User: The target is the stress response translation initiation inhibitor YciH from Opitutae, possibly just one domain of it: MGRVEIRREKAGRGGKTVTTLQAFATHLPQSQLERLCYDLKKHCACGGTRKERTIELQGDVRERAFAFLLQRGFAPVRSGG

The starting binder is a nanobody, numbered sequentially along its chain: QVQLQESGGGLVQPGGSLRLSCAASGRTFSILNMSWFRQAPGKEREFVAVARGGDGPPFYADSVQGRFTVSRDDAKNTVYLQMNSLKPEDTAVYYCAIAQLPSRGSALVYWGQGTQVTVSS

Computed backbone of the complex, before any changes:
Amino acid sequence: MGRVEIRREKAGRGGKTVTTLQAFATHLPQSQLERLCYDLKKHCACGGTRKERTIELQGDVRERAFAFLLQRGFAPVRSGG
Amino acid sequence: QVQLQESGGGLVQPGGSLRLSCAASGRTFSILNMSWFRQAPGKEREFVAVARGGDGPPFYADSVQGRFTVSRDDAKNTVYLQMNSLKPEDTAVYYCAIAQLPSRGSALVYWGQGTQVTVSS
């Protein structure tokens, strides 16, 4: 697995909170990122989408994402607010 | 319930070495990933290393790669962090962690109590 950055961001004009996962290790293929996005949405009970090597999850699910990534053997790092 | 207990911290001079231990109580954890994190005063907790279960390869933060080594003794449910060539910037409280994800409800990350590592002359 590898390093991944977890951020809380505000998206769009409504300022809705999202949790963004980015800076995935380059050795992870796109197909694994797509599978990860699916699993994260299921385990965080939220909507979300993948744009290239970034996963965006609806809401502030940083804690659930952190625990999931940690269980999968990733190196999650919090960045930003 | 899972309980984690770190030990082995202390005061060491730059260039010195320390070995940390993290013992997990309860069930056999040979398939679980056990991770090390650290937190320096006034900073966010940051990832250090993961000892992966199932004979998976370990993984290290760039800042410790080549200096720190994780290992595990699954018979004792214990993970070790060998820290060599220590630098003042390695000064932190070191924590081990395991995550559990119930089907619904709050995600749970189990943390140990932490052990202080101080690198100073």
């Amino acid at each position: 697995m590898g390093r991944v950055e977890i951020r809380r961001e505000k998206a769009g004009r409504g300022g809705k909170t999202v949790t963004t996962l980015q800076a995935f290790a380059t050795h992870l293929p796109q197909s694994q990122l797509e599978r990860l996005c699916y699993d994260l949405k299921k385990h965080c009970a939220c909507g979300g989408t993948r744009k290239e090597r970034t996963i965006e999850l609806q809401g502030d699910v940083r804690e659930r994402a952190f625990a999931f990534l940690l269980q999968r053997g990733f190196a999650p790092v919090r960045s930003g607010g | 319930q899972v309980q984690l207990q770190e030990s082995g911290g202390g005061l060491v001079q730059p260039g010195g070495s320390l070995r940390l231990s993290c013992a997990a109580s309860g069930r056999t954890f040979s398939i679980l990933n056990m991770s090390w994190f650290r937190q320096a005063p006034g900073k966010e907790r940051e990832f250090v290393a993961v000892a992966r279960g199932g004979d998976g390869p370990p993984f290290y933060a760039d800042s410790v790669q080549g200096r720190f080594t994780v290992s595990r003794d699954d018979a004792k449910n214990t993970v070790y962090l060998q820290m060599n060539s220590l630098k003042p910037e390695d000064t932190a409280v070191y924590y081990c962690a395991i995550a559990q994800l119930p089907s619904r409800g709050s995600a749970l990350v189990y943390w140990g109590q932490g052990t202080q590592v101080t690198v100073s002359s």

Which site are we looking at?

Expert: It includes the target's helical residues K42 to C44, R64, F66 to F68 and L70 to R72, strand residues R3, A75 and P76, and loop residues such as M1, G2 and G73. Every structure and effect on binding here is computed, not measured. Each trial modifies the incumbent, the best design so far.

User: Trial 1 makes A99->H and R104->W in the binder's CDR3. The starting design has no reliable placement on the target, so the old residues have no known partners. Does the pair weaken the interaction?

Expert: Yes, the predicted interaction weakens. Both changes add aromatic rings, but the variant cannot be placed reliably either, so contacts offer no explanation.

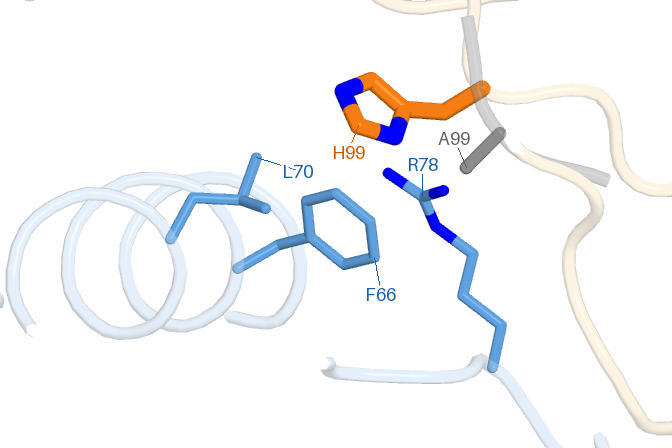
A99->H near target F66, L70 and R78, with the old side chain gray, the new one orange and target residues blue. Each close-up shows one of several predicted models, with close polar atoms joined by dashes; the text counts only contacts that most of the models share.

User: Trial 2 makes N33->Q in CDR1 and G105->Q in CDR3. In the model, does that tighten or loosen the complex?

Expert: It loosens the modelled complex. One change lengthens an amide and the other replaces a flexible glycine, but with the position still uncertain, neither can be blamed.

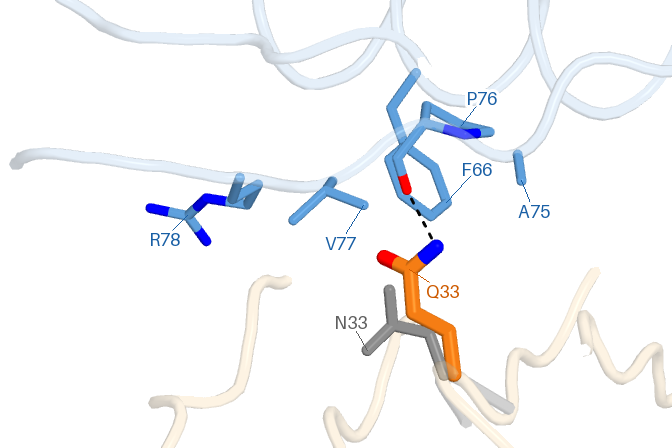
N33->Q with target F66, A75, P76, V77 and R78.

User: Trial 3 makes F59->Y in CDR2 and V109->A in CDR3. Does the variant lose or gain affinity?

Expert: It loses predicted affinity. Adding a hydroxyl to one hydrophobic side chain and trimming another could impair packing, though no dependable structure supports that guess.

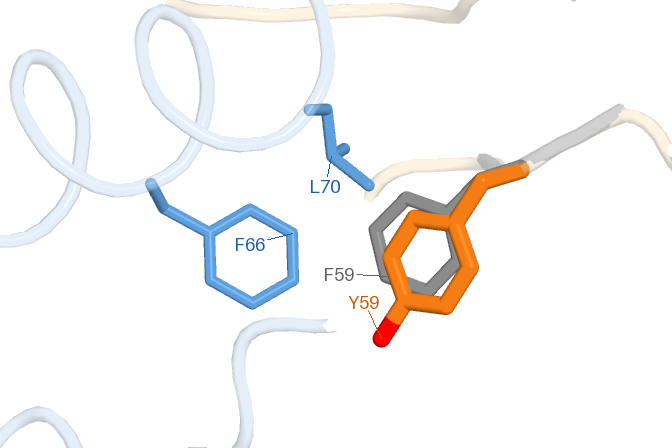
F59->Y with target F66 and L70.

User: Before I put trial 4, L101->R and A107->G in CDR3, on the order sheet, does it hurt binding?

Expert: Yes, predicted binding suffers. The loop trades a hydrophobic side chain for a charge and gains flexibility, and how it meets the target stays unclear.

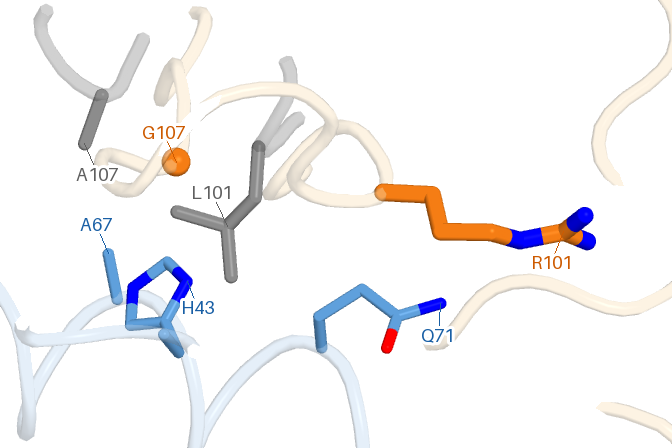
L101->R and A107->G with target H43, A67 and Q71.

User: After trial 5, R52->K in CDR2 and L101->I in CDR3, does the binder attach better?

Expert: No, it is predicted to attach less well. Charge and hydrophobicity are preserved, so side-chain shape may matter, but there are no trustworthy contacts to check.

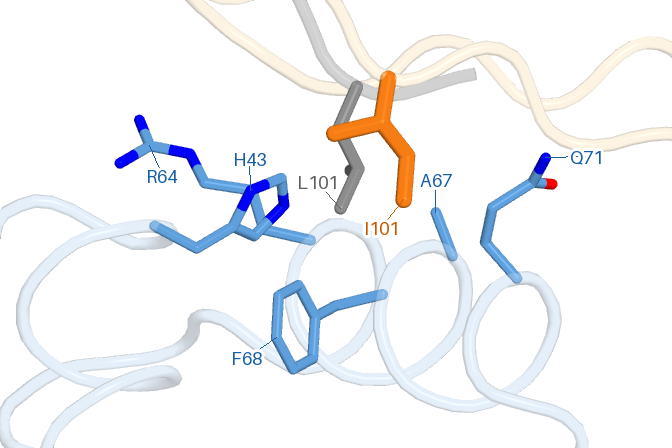
L101->I with target H43, R64, A67, F68 and Q71.

User: Trial 6 makes R104->K and G105->Y in CDR3. Does that weaken the interaction?

Expert: No, the computed interaction is essentially unaffected. Keeping the positive charge while adding a ring beside it leaves the placement unresolved, and the starting design remains the incumbent.

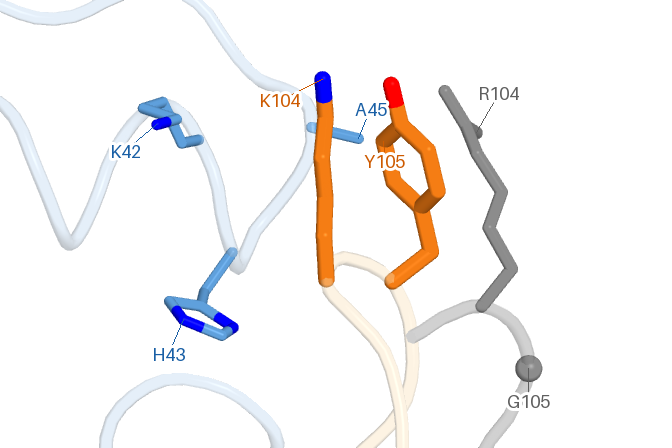
G105->Y and R104->K with target K42, H43 and A45.

User: Trial 7 makes R52->Q in CDR2 and V109->L in CDR3. Is the complex tighter or looser?

Expert: The modelled complex is looser. Both replacements of R52 have now accompanied a decline, which may favor arginine, although each came with another change and neither gives a credible structure.

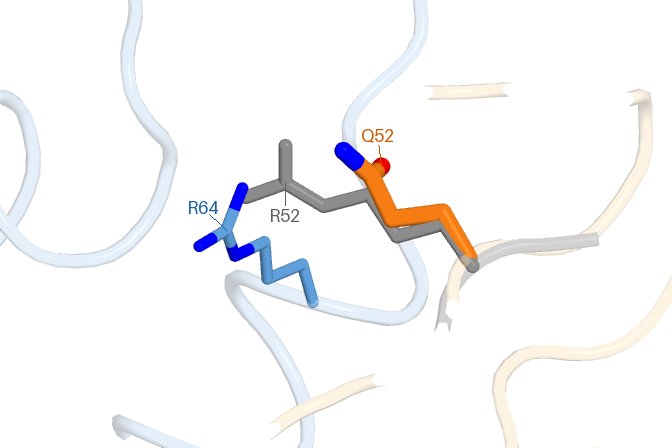
R52->Q with target R64.

User: Trial 8 makes N33->R in CDR1 and F59->A in CDR2. Is affinity lost or gained?

Expert: Predicted affinity is lost. A small amide becomes a long cation and an aromatic ring disappears, but the model is too unsure of the complex to show why that costs anything.

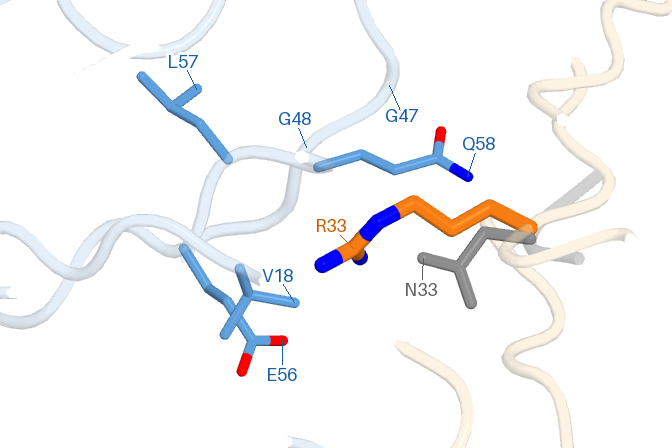
N33->R with target V18, G47, G48, E56, L57 and Q58.

User: Would ordering trial 9, N33->S in CDR1 and L108->F in CDR3, hurt binding?

Expert: Yes, binding is expected to suffer. Shortening the polar side chain and enlarging the hydrophobic one still yields no settled position, so the cause is unknown.

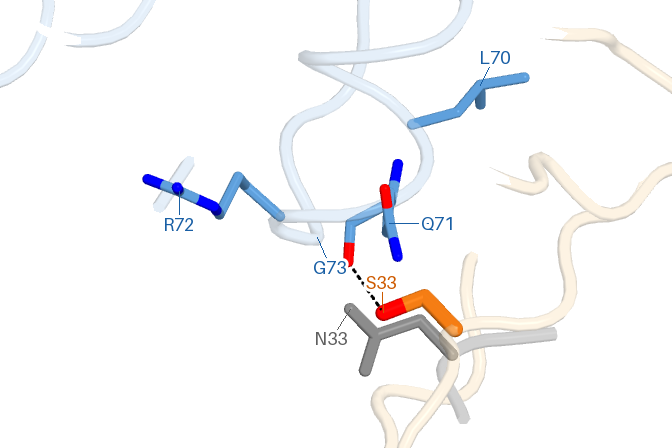
N33->S with target L70, Q71, R72 and G73.

User: Trial 10 makes D55->G in CDR2 and I98->L in CDR3, again with no known partners for the old residues. Does the binder attach better?

Expert: Yes, it is predicted to attach better, and this becomes the incumbent. The binder now has a credible placement, in which L98 grazes target L70 and G55 makes no lasting contact. So little contact hardly explains the gain. Removing a charge or shifting a branch point may let the loops settle differently, but the effects cannot be separated.

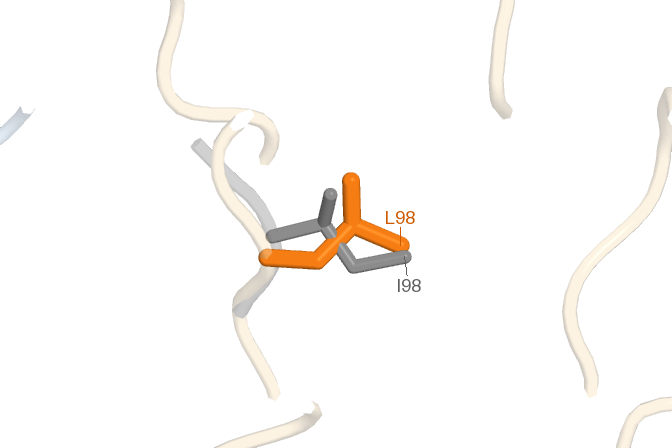
I98->L, with no target residue close enough to draw.

User: Trial 11 makes N33->Y and S35->L in CDR1. Binder N33 hydrogen-bonds to the backbone of target Q71 and rests against G73, while S35 brushes L70. Does the pair weaken the interaction?

Expert: Yes, the predicted interaction weakens greatly, and the placement becomes unreliable. Tyrosine probably cannot reproduce the short amide's hydrogen bond, and leucine may crowd target L70.

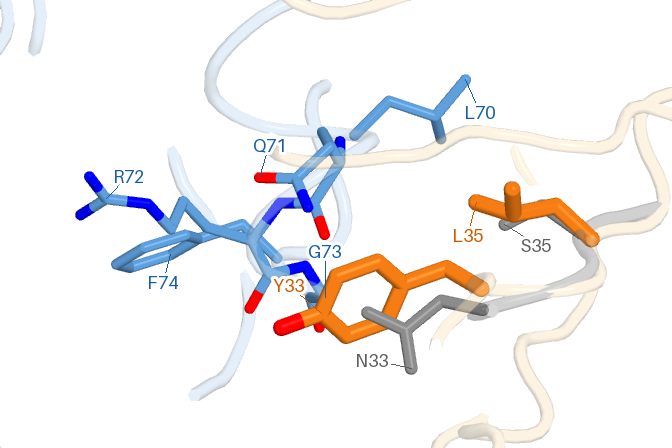
N33->Y and S35->L with target L70, Q71, R72, G73 and F74.

User: Trial 12 makes V50->I in CDR2 and A99->L in CDR3. Binder V50 just reaches target G73, and A99 sits against L70 and Q71. Does the complex tighten or loosen?

Expert: The modelled complex loosens sharply and no longer has a dependable arrangement. Both changes add bulk. A99 may occupy a space with room for little beyond a methyl group, consistent with the earlier histidine variant, though neither trial isolates it.

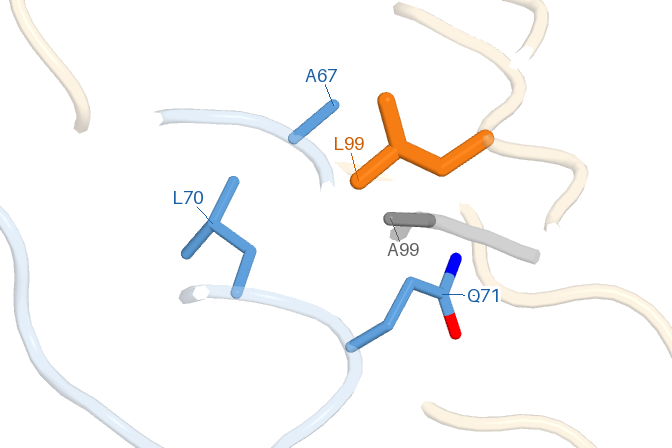
A99->L with target A67, L70 and Q71.

User: Trial 13 makes R104->P and L108->K in CDR3, where neither old residue keeps any contact with the target. Does affinity fall or rise?

Expert: Predicted affinity rises a great deal, making this the incumbent. P104 lightly touches target K42 and H43, and K108 grazes A67. Binder G105 gains a backbone-to-backbone hydrogen bond with H43, while A107 gives up its packing against A67. Proline may hold the loop in a shape suited to that bond, which tryptophan and lysine at 104 would not enforce. K108 could contribute too.

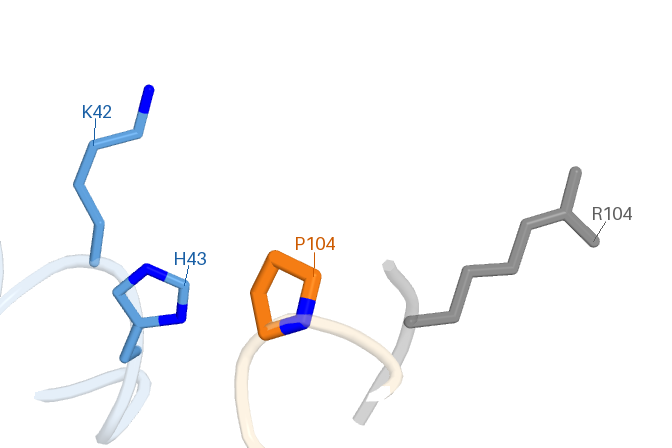
R104->P with target K42 and H43.

User: Trial 14 makes M34->V in CDR1 and G53->K in CDR2, neither of which consistently touches the target. Would ordering it hurt binding?

Expert: No, it helps predicted binding, and both changes join the incumbent. The new residues make no steady contact either, so the interface does not explain the gain. An indirect effect on the loops carrying binder N33 and R52 is possible.

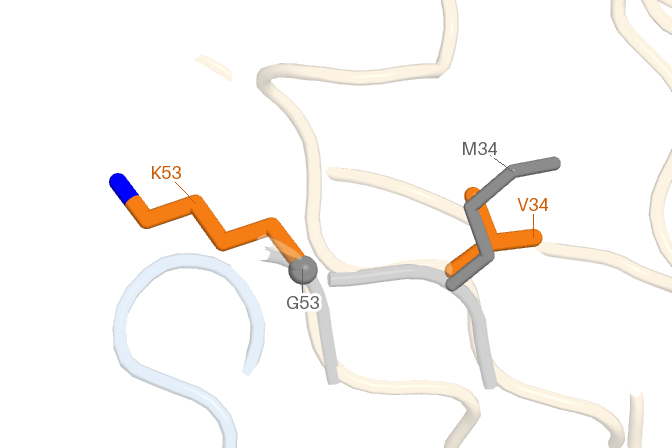
M34->V and G53->K, with no target residue close enough to draw.

User: Trial 15 makes P102->L and A107->S in CDR3. Binder P102 has no stable partner, and A107 skims target R64 and A67. Does the binder attach better?

Expert: No, it is predicted to attach about as before, so the incumbent stays. L102 also lacks a partner, and S107 skims the same residues. These positions seem peripheral enough to tolerate the swaps.

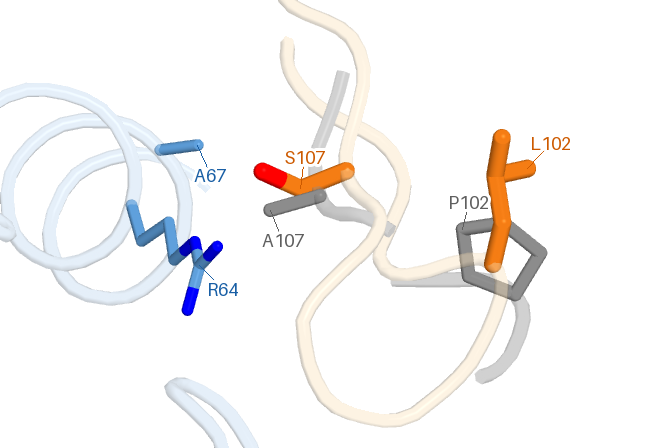
A107->S and P102->L with target R64 and A67.

User: Trial 16 makes S35->R in CDR1 and G105->D in CDR3. Binder S35 brushes target L70, and G105 has the backbone hydrogen bond to H43. Does this weaken the interaction?

Expert: Yes, the computed interaction is much weaker, with no reliable placement left. A long, charged arginine probably fits poorly beside hydrophobic L70, and aspartate may disturb the loop at H43. The tyrosine tried at 105 was in a neutral pair, but that preceded this hydrogen bond.

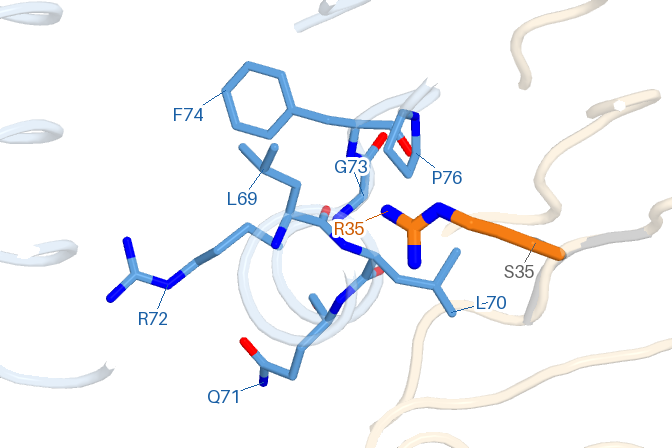
S35->R with target L69 through F74 and P76.

User: Trial 17 makes S35->A in CDR1 and F59->Q in CDR2. Binder S35 brushes target L70, and F59 lies against G2 and A75. Is the complex tighter or looser?

Expert: The modelled complex is much looser. A35 still brushes L70, but Q59 only skims G2, R3 and A75. Elsewhere, binder N33 loses its packing on G73, F37 its packing on L70, and R52 its hydrogen bond to the backbone of M1. The flat, nonpolar ring probably seats this side of the binder, which fits the declines with tyrosine and alanine at 59. Losing the serine hydroxyl may also matter.

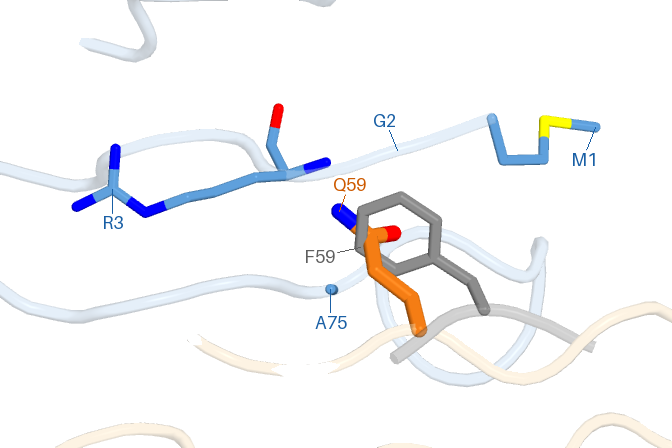
F59->Q with target M1, G2, R3 and A75.

User: Trial 18 makes N33->V in CDR1 and G105->A in CDR3. Binder N33 hydrogen-bonds to the backbone of target Q71 and rests on G73, and G105 bonds to the backbone of H43. Does the variant lose or gain affinity?

Expert: It loses a large amount of predicted affinity, and its placement becomes uncertain. Valine's side chain cannot hydrogen-bond, and even a methyl group may restrict a backbone shape that glycine allows. Either could be responsible.

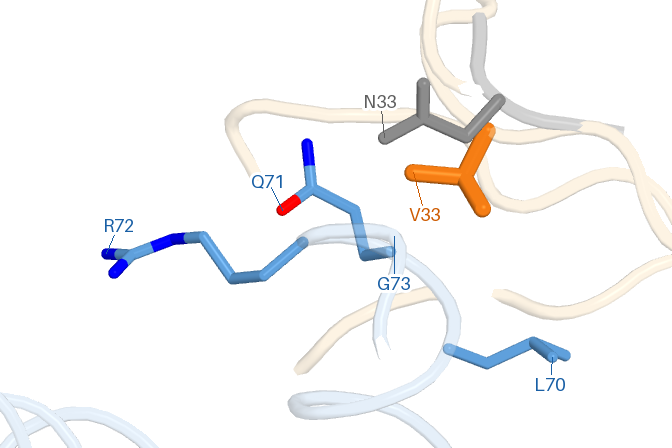
N33->V with target L70, Q71, R72 and G73.

User: Which design comes out best overall?

Expert: The incumbent from trial 14, carrying M34->V, G53->K, D55->G, I98->L, R104->P and L108->K: QVQLQESGGGLVQPGGSLRLSCAASGRTFSILNVSWFRQAPGKEREFVAVARKGGGPPFYADSVQGRFTVSRDDAKNTVYLQMNSLKPEDTAVYYCALAQLPSPGSAKVYWGQGTQVTVSS

Its predicted binding is far better than the starting design's, and the modelled interface is moderately confident.

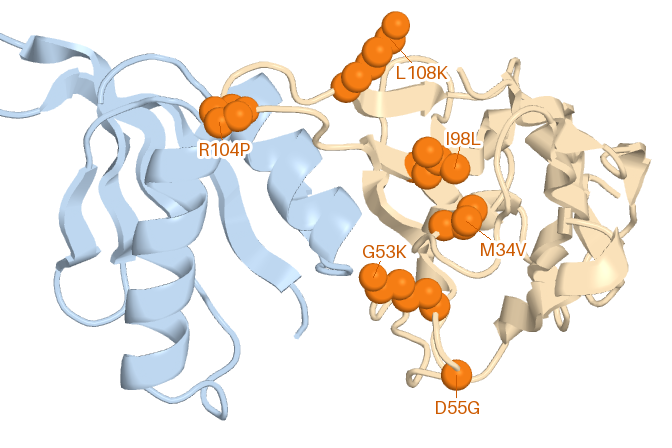
The whole final complex, with the target pale blue, the binder pale orange and side chains that differ from the start as orange spheres.

User: What does this target want from a binder?

Expert: The predictions favor close, mostly hydrophobic packing along the target helix from F66 to Q71. The binder's framework supplies aromatics, with F37 on F66 and L70, and W111 on F66. CDR3 supplies aliphatic side chains: small A99 on A67, L70 and Q71, L101 on H43, F68 and Q71, and V109 on F66 and A67. Nearby, binder F47 and F59 cover target A75, and F59 also meets G2.

The hydrogen bonds go to the target's backbone, from binder N33 to Q71, R52 to M1 and G73, and G105 to H43. That favors a short amide at 33, arginine at 52 and glycine at 105, with proline at 104 possibly shaping the loop. The retained changes themselves touch the target lightly or not at all, so they may work by positioning these contacts.

Because changes came in pairs, each single-position preference is an inference. With that caution, the predictions favor keeping those hydrogen-bonding residues and avoiding bulk at 35 and 99, a polar or small replacement for F59, and even conservative swaps at 52, 101 and 109.